The target was glutamyl-tRNA amidotransferase from Bacteroidales.

Target sequence: MSLEQQISKGIMEAMKAKDTVRLSALRNAKKYIIEAKTAGPEIAELPDADVLKIISKLAKQGADSAAIFTEQNRADLASEELAQVAVYQEFLPKQLTPEELTAEVKAVIAEVGATSMKEMGKVMGVASKKLAGRADGKDISAKVKELLS

Starting antibody Fv, numbered sequentially along each chain: VH: EVQLQESGPSLVKPSQTLSLTCSVTGDSITRGWWSWIRKFPGNKLEYMGYINLFGSAYYHPSLKSRISITRDTSKNQHYLQLSSVTTEDTATYYCANDDFDYWGEGTLVTVSA VL: DIVLTQSPATLSVTPGDSVSLSCRASQSVDGFLHWYQQKSHESPRLLIKYVTELMSGIPSRFSGSGSGTDFTLSINSVETEDFGMYFCQQDDSLPRTFGGGTKLEIK

This is the structural model for those sequences.
């Protein structure tokens, strides 16, 4: 079953279960899948890789929006965004925890033999390849800076 | 509570550009899709298009050459522009949120010489 | 575009009658079919989402059924406040489309 089909089935299951958070998140994902299918020549089904890119972008946008709503003292809206982000994350490759990210970056620093910020470019080149899809590039960069300084 | 309100001219001459504003309170226009719908005389509804949470717009293919939907996130407003109008564009124009559970009051726009 | 064909165009009934309004899609919309009511001089009001889900505050005399391409809105014992236009709407594909509407009017 394709990921697009799983999302459509998940909407129906969430509707029957009265799971409003899951319904909202999955319906939102389907909206952007449909948008992508009509952006150029019409296609019948979006490849799973493209569906995952959409879901990842929605998760990141939701997290960013929650931070903004928190700064605006709108905890109600921030909570709604974070609840949807949790649903999106069920479809994504498991992300590294801060502790796991630290361990992975330390291993890359040791592999490269880096001792200072002078070597950040070498560390980032290796770390970005090794950790692709499991951590945000900004989080990798921040961790490398933290550990080399 | 989400509230939407349309504003703009009620009379537009043929060949001019129709410009409407949707003002939103109670939610951020950076969340979800924000849509324009119009109702013609005779009770026909037409989905015109939307602006998505990323600021990109979708337009009904029949309107694509004449329509523009934009936003100003600092004012929490989104905008409809429809160029080269004819009397066939006379309609009540609504803005609505993503799931169409909140609609503006609608504004009648008459295109007449 | 997915065409939604509503029938009949007009239903003339007496309060207390039970009615069924039809919406037929030109292709399957799965469960992504919704129903709206619009009274004179008002904005559309969402009644039912996803074929059968009655919205909060909508009277239980309204119900929806159907699947695939054939959908029905039912009103059990029509009340005077129910007269107006009824539209179905699909969002399974872009553009989102509405049916032509059914006018429910007093006989």
């Amino acid at each position: 079953m394709s990921l697009e089909q799983q999302i459509s089935k998940g909407i129906m299951e969430a509707m029957k279960a009265k799971d409003t958070v899951r319904l909202s998140a999955l319906r939102n994902a389907k909206k952007y899948i449909i948008e992508a299918k009509t952006a150029g020549p019409e296609i019948a089904e979006l490849p799973d890789a493209d569906v995952l890119k959409i879901i990842s972008k929605l998760a990141k946008q939701g997290a960013d929006s929650a931070a903004i709503f928190t700064e605006q003292n709108r905890a109600d809206l921030a909570s709604e965004e974070l609840a949807q982000v949790a649903v999106y994350q069920e479809f994504l490759p498991k992300q590294l925890t801060p502790e796991e990210l630290t361990a992975e970056v330390k291993a890359v620093i040791a592999e490269v033999g880096a001792t200072s910020m002078k070597e950040m470019g070498k560390v980032m080149g290796v770390a970005s390849k090794k950790l692709a899809g499991r951590a945000d590039g900004k989080d990798i960069s921040a961790k490398v800076k933290e550990l080399l300084s | 509570e989400v509230q939407l309100q349309e504003s703009g001219p009620s009379l537009v001459k043929p060949s001019q550009t129709l410009s409407l504003t949707c003002s939103v309170t109670g939610d951020s226009i950076t969340r979800g899709w924000w849509s324009w719908i119009r109702k013609f005389p005779g009770n026909k509804l037409e989905y015109m298009g939307y602006i998505n949470l990323f600021g990109s717009a979708y337009y009904h293919p029949s309107l694509k050459s004449r329509i523009s939907i934009t936003r100003d996130t600092s004012k929490n407003q989104h905008y409809l522009q429809l160029s080269s109008v004819t009397t066939e564009d006379t309609a009540t124009y609504y803005c609505a949120n993503d799931d169409f559970d909140y609609w503006g009051e609608g504004t009648l726009v008459t295109v007449s010489a | 575009d997915i065409v939604l064909t509503q029938s009949p165009a007009t239903l003339s009934v007496t309060p207390g009658d039970s009615v069924s309004l039809s919406c037929r899609a030109s292709q399957s919309v799965d469960g992504f079919l919704h129903w709206y009511q619009q009274k004179s001089h008002e904005s559309p009001r969402l009644l039912i989402k996803y074929v059968t889900e009655l919205m909060s505050g909508i009277p239980s005399r309204f119900s929806g059924s159907g699947s695939g391409t054939d959908f029905t809105l039912s009103i059990n014992s029509v009340e005077t406040e129910d007269f107006g236009m009824y539209f179905c709407q699909q969002d399974d594909s872009l553009p989102r489309t509405f049916g032509g509407g059914t006018k429910l009017e007093i006989k």

Every verdict on binding came from a prediction of the interface, so structures and outcomes alike were computed rather than measured.

The first mutant combined heavy-chain N to A at position 52 with light-chain D to Y at position 92, and the predicted effect was strongly negative. N52 had rested against target Y32 and hydrogen-bonded to target E35, while D92 had formed a salt bridge with target K30. Neither replacement could reproduce its predecessor's polar interaction, but the mutant had no reliable placement on the target, and the two effects could not be separated.

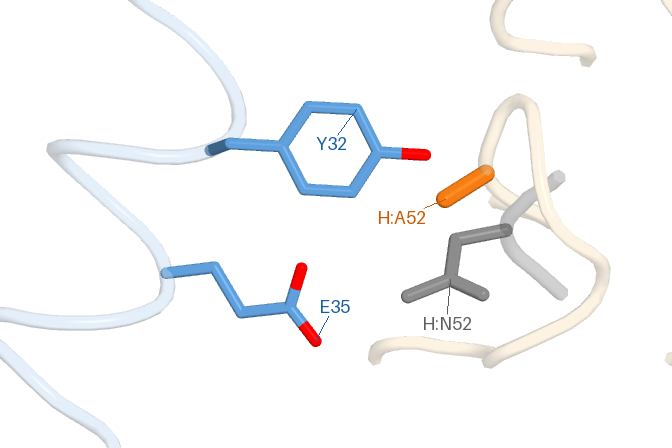
Heavy-chain N to A at position 52 near target Y32 and E35, with the old side chain gray, the new one orange and target residues blue. Only one of the repeated predictions is pictured each time, with dashes for its possible hydrogen bonds; a bond that most other predictions lack is treated as absent in the text.

Heavy-chain Y to R at position 50, together with D to Y at position 98, was predicted to impair binding severely. Y50 had hydrogen-bonded to target E35, and D98 had paired with target K31. Arginine might seem a natural partner for glutamate, but no dependable complex emerged to show such a pairing.

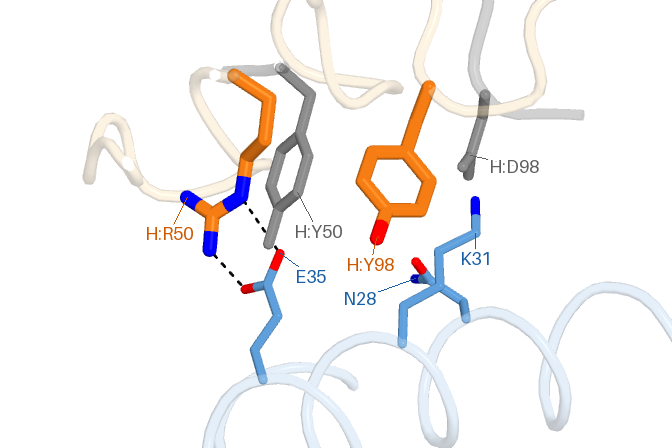
Heavy-chain Y to R at position 50 and D to Y at position 98, with target N28, K31 and E35.

Changing heavy-chain R to M at position 31 and N to F at position 52 was predicted to be highly deleterious. Methionine lacked the charge that had tied R31 to target E80 and E81, and phenylalanine could not donate a hydrogen bond to target E35. The new contacts were uncertain, but depriving these acidic residues of partners was a plausible cause.

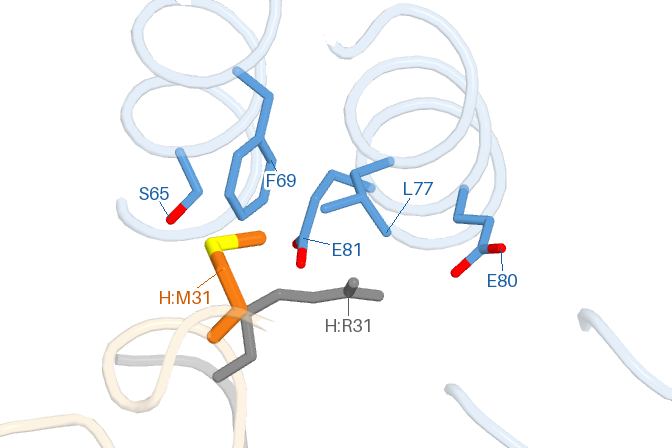
Heavy-chain R to M at position 31, overlaid on the earlier pose, with target S65, F69, L77, E80 and E81.

For light-chain L to F at position 94, the predicted effect was large and negative. Leucine had nestled against target I34 and T38, whereas phenylalanine only grazed them. Both side chains are hydrophobic, so shape probably mattered here, with a branched aliphatic group fitting the helix surface better than a rigid ring.

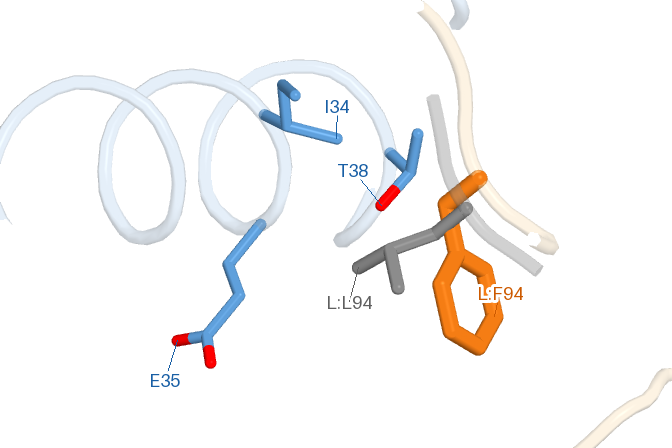
Light-chain L to F at position 94, beside target I34, E35 and T38.

A mutant carrying heavy-chain W to V at position 33 and light-chain D to L at position 91 was predicted to impair binding greatly. W33 had lain against target K31 and Y32, hydrogen-bonding to the latter, and D91 had formed a salt bridge with target R27. The mutant could not be placed with confidence, and the missing ring, the missing charge or both may have been responsible.

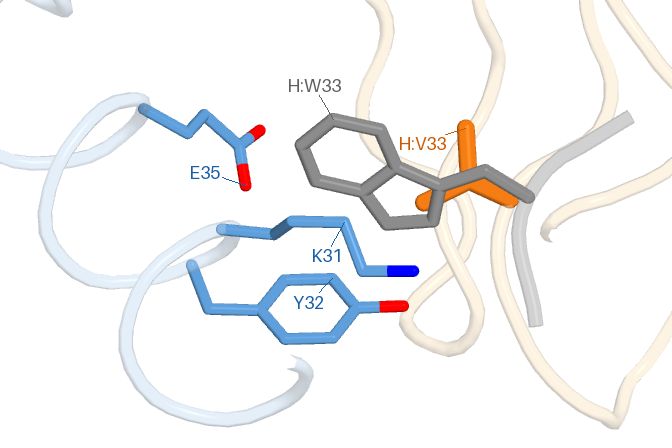
Heavy-chain W to V at position 33, with target K31, Y32 and E35.

Heavy-chain D to E at position 101 was predicted to be neutral. The substitution preserved the charge, and neither side chain made a lasting contact with the target. It was not kept.

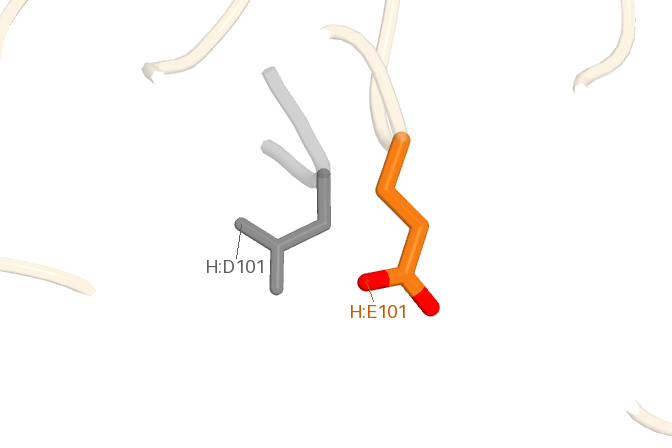
Heavy-chain D to E at position 101, with no target residue near enough to draw.

Substituting light-chain Y to N at position 50 had a negative predicted effect. Tyrosine had covered target M15, L23 and R27 and hydrogen-bonded to R27, but asparagine retained only M15, presumably because it was too small to span the patch. Light-chain F32 picked up contact with target R27, while losses elsewhere included the salt bridge from heavy-chain R31 to target E80.

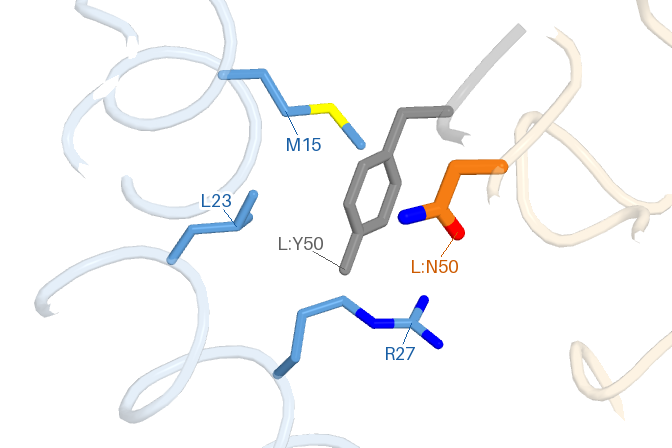
Light-chain Y to N at position 50, with target M15, L23 and R27.

Light-chain F to W at position 32 was predicted to impair binding. Phenylalanine had sat against target I11, M12 and K30, whereas tryptophan lay among target R27, K30 and K31. Light-chain Y50 also lost its contact with target M15 and its hydrogen bond to R27. Leaving the hydrophobic patch apparently outweighed a new salt bridge between light-chain E53 and target R27.

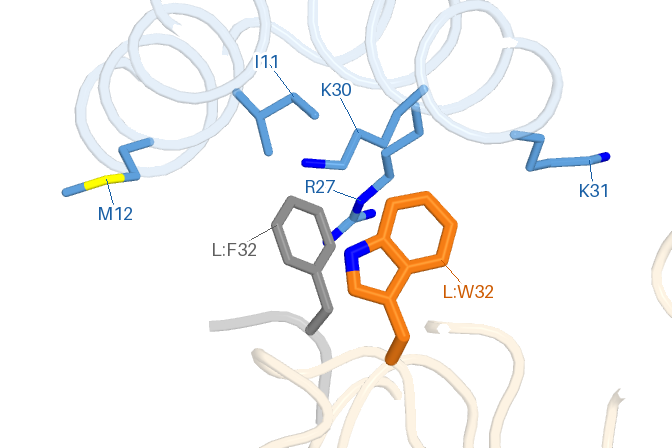
Light-chain F to W at position 32, with target I11, M12, R27, K30 and K31.

With heavy-chain G to S at position 26 and D to Q at position 98, the predicted effect was sharply negative. G26 had made no steady target contact, while D98 had offered target K31 a charge that glutamine lacked. Replacing glycine can also disturb a loop, and without a trustworthy model of the complex the cause remained open.

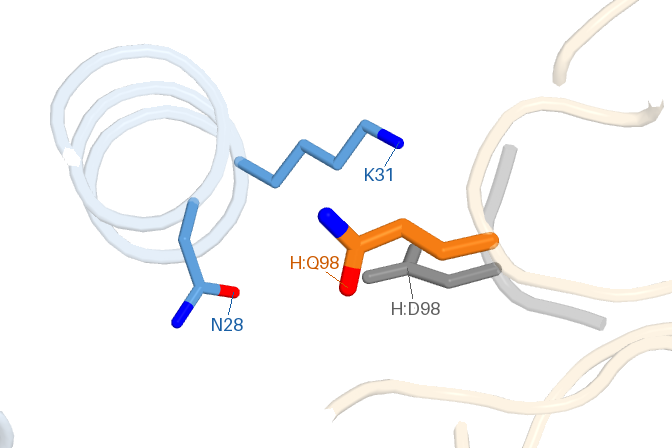
Heavy-chain D to Q at position 98, near target N28 and K31.

Heavy-chain W to F at position 33, paired with L to S at position 53, was predicted to improve binding. F33 still lay against target K31 and Y32, suggesting that tryptophan's hydrogen bond was dispensable. S53 kept the backbone hydrogen bond to target Y32 and exchanged leucine's packing for hydrogen bonds to Y32 and Q61. Light-chain D92 meanwhile lost its salt bridge to target K30. Neither substitution could be credited alone, and together they replaced the starting antibody as the best design so far.

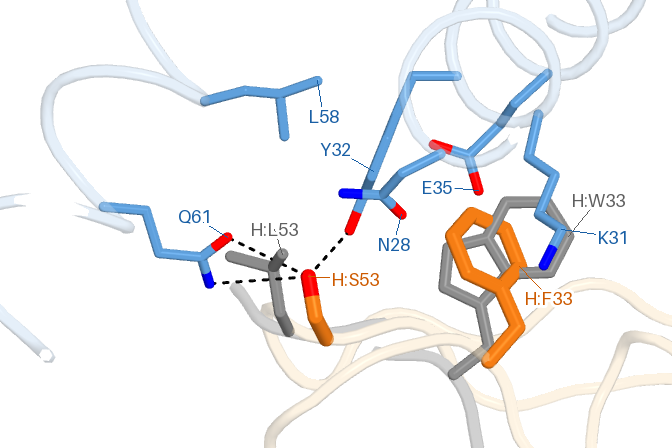
Heavy-chain W to F at position 33 and L to S at position 53, with target N28, K31, Y32, E35, L58 and Q61.

On that background, heavy-chain R to S at position 31 and F to V at position 33 were predicted to be strongly deleterious. They removed the charge facing target E80 and E81 and the ring against target K31 and Y32, leaving no convincing bound arrangement. This echoed the earlier mutants that lost R31 or introduced V33, although neither change was tested alone.

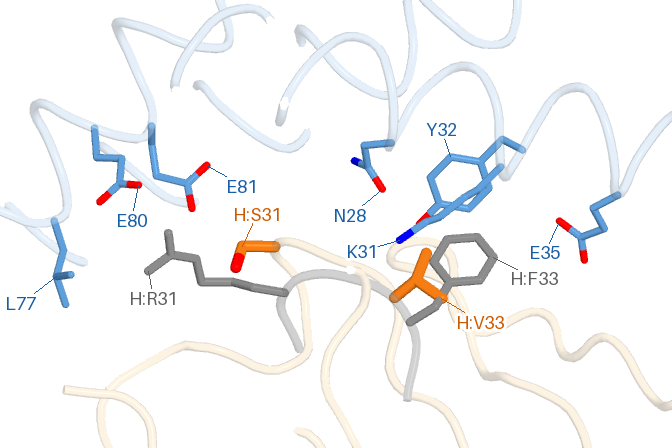
Heavy-chain R to S at position 31 and F to V at position 33, with target residues including K31, Y32, E80 and E81.

Heavy-chain Y to F at position 50 and F to T at position 54 together had a strongly negative predicted effect. The first removed the hydroxyl that had bonded to target E35, and the second shortened a side chain that had spanned target Y32, K57, L58 and Q61. Either loss could have mattered, and the new contacts could not be modelled reliably.

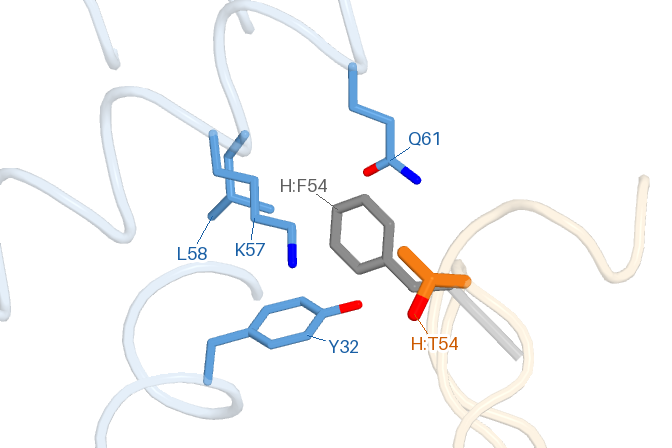
Heavy-chain F to T at position 54, overlaid on the earlier pose, with target Y32, K57, L58 and Q61.

The combination of light-chain Y to W at position 50 and E to W at position 53 was predicted to be neutral. Y50 had touched target I11 and M15 and hydrogen-bonded to R27, while E53 had touched target M15 and K16. Both tryptophans settled against target M15 and L23, and W53 also reached K18. Gains and losses seemed to cancel, with light-chain D91 acquiring a backbone hydrogen bond to target R27 as heavy-chain D99 lost its salt bridge there. The pair was not carried forward.

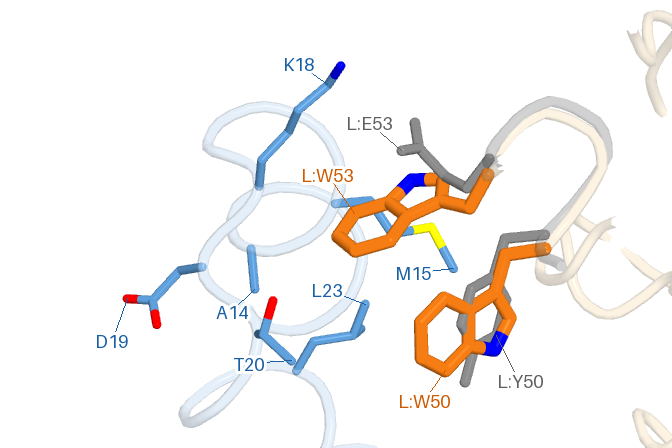
Light-chain Y to W at position 50 and E to W at position 53, with the earlier binder overlaid on the new pose, near target residues including M15, K18 and L23.

Heavy-chain F to M at position 54 was predicted to be beneficial. Methionine kept contact with target Y32, K57 and Q61 but not L58. Heavy-chain D101 gained a salt bridge to target R27, and light-chain K49 met target M15. However, heavy-chain S53 lost its hydrogen bond to target Q61, and heavy-chain D98 its salt bridge to target K31. A flexible side chain may have let the interface settle, though these mixed changes did not clearly explain the gain. This mutant became the best design so far.

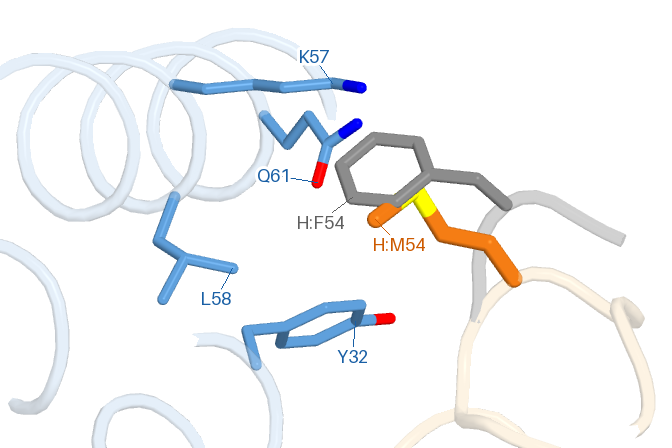
Heavy-chain F to M at position 54, with target Y32, K57, L58 and Q61.

For light-chain S to A at position 93, the predicted effect was negligible. Both residues merely brushed target I34, so the hydroxyl seemed to contribute little. Although light-chain D92 regained its salt bridge to target K30, the best design so far stayed unchanged.

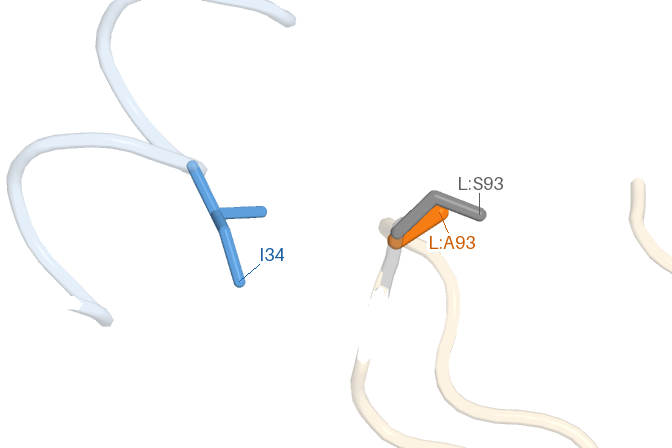
Light-chain S to A at position 93, beside target I34.

Heavy-chain S to L at position 53, with light-chain V to A at position 51, had a positive predicted effect. Serine had hydrogen-bonded to target Y32, whereas the restored leucine lay against target N28 and Y32 and made a backbone hydrogen bond to the latter. Light-chain position 51 had no steady target contact before or after, so any contribution was probably indirect. Heavy-chain S28 and R31 gained contacts with target F69 and L77, respectively, and light-chain D92 paired with target K30, while heavy-chain M54 lost target Y32 and K57. Both substitutions were kept, their separate contributions unresolved.

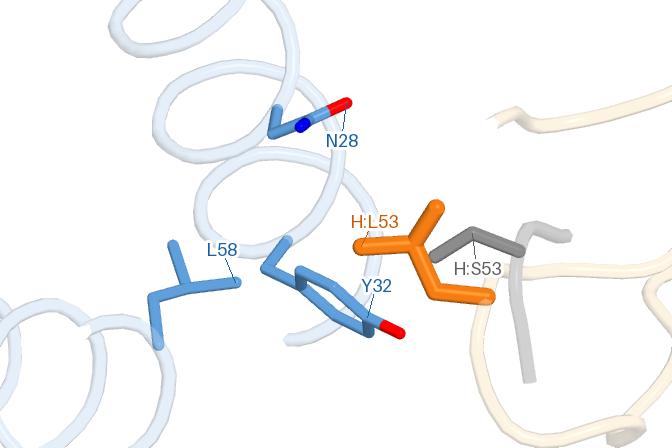
Heavy-chain S to L at position 53, with target N28, Y32 and L58.

That mutant was the best overall and was predicted to improve binding greatly over the start. Its net substitutions were heavy-chain W to F at position 33, heavy-chain F to M at position 54 and light-chain V to A at position 51.

Final sequence: VH: EVQLQESGPSLVKPSQTLSLTCSVTGDSITRGFWSWIRKFPGNKLEYMGYINLMGSAYYHPSLKSRISITRDTSKNQHYLQLSSVTTEDTATYYCANDDFDYWGEGTLVTVSA VL: DIVLTQSPATLSVTPGDSVSLSCRASQSVDGFLHWYQQKSHESPRLLIKYATELMSGIPSRFSGSGSGTDFTLSINSVETEDFGMYFCQQDDSLPRTFGGGTKLEIK

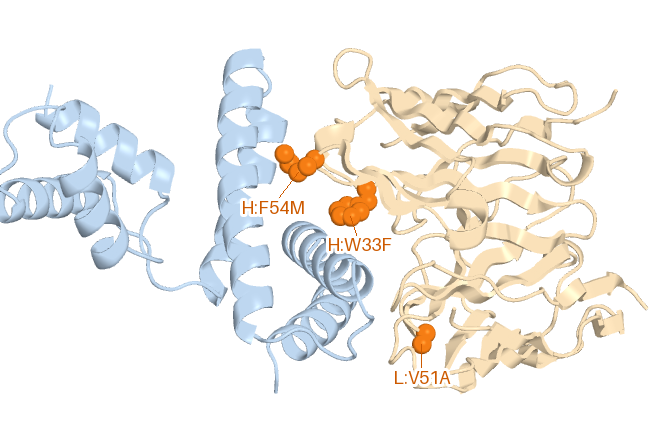
The whole final complex, with the target pale blue, the binder pale orange and the side chains that differ from the start as orange spheres.

Taken together, the predictions favored a binder that matched the charges along the target's helices. Heavy-chain R31 supplied a positive charge for target E80 and E81, and heavy-chain Y50 and N52 supplied hydrogen-bond donors for target E35. Acidic side chains met the target's basic patch, with heavy-chain D99 facing R27 and K31, heavy-chain D101 facing R27, and light-chain D92 facing K30, although individual salt bridges there came and went.

For packing, the predictions favored an aromatic ring at heavy-chain position 33 against target K31 and Y32, and methionine over phenylalanine at heavy-chain position 54 near target Q61. Heavy-chain position 53 accommodated leucine or serine beside target Y32. Light-chain F32 and Y50 suited the target's hydrophobic patch around I11, M12 and M15, and light-chain L94 suited target I34 and T38. The predictions argued against tryptophan at light-chain position 32, asparagine at light-chain position 50 and phenylalanine at light-chain position 94. They also disfavored replacing the polar partners of the target's glutamates, though that evidence came only from paired substitutions.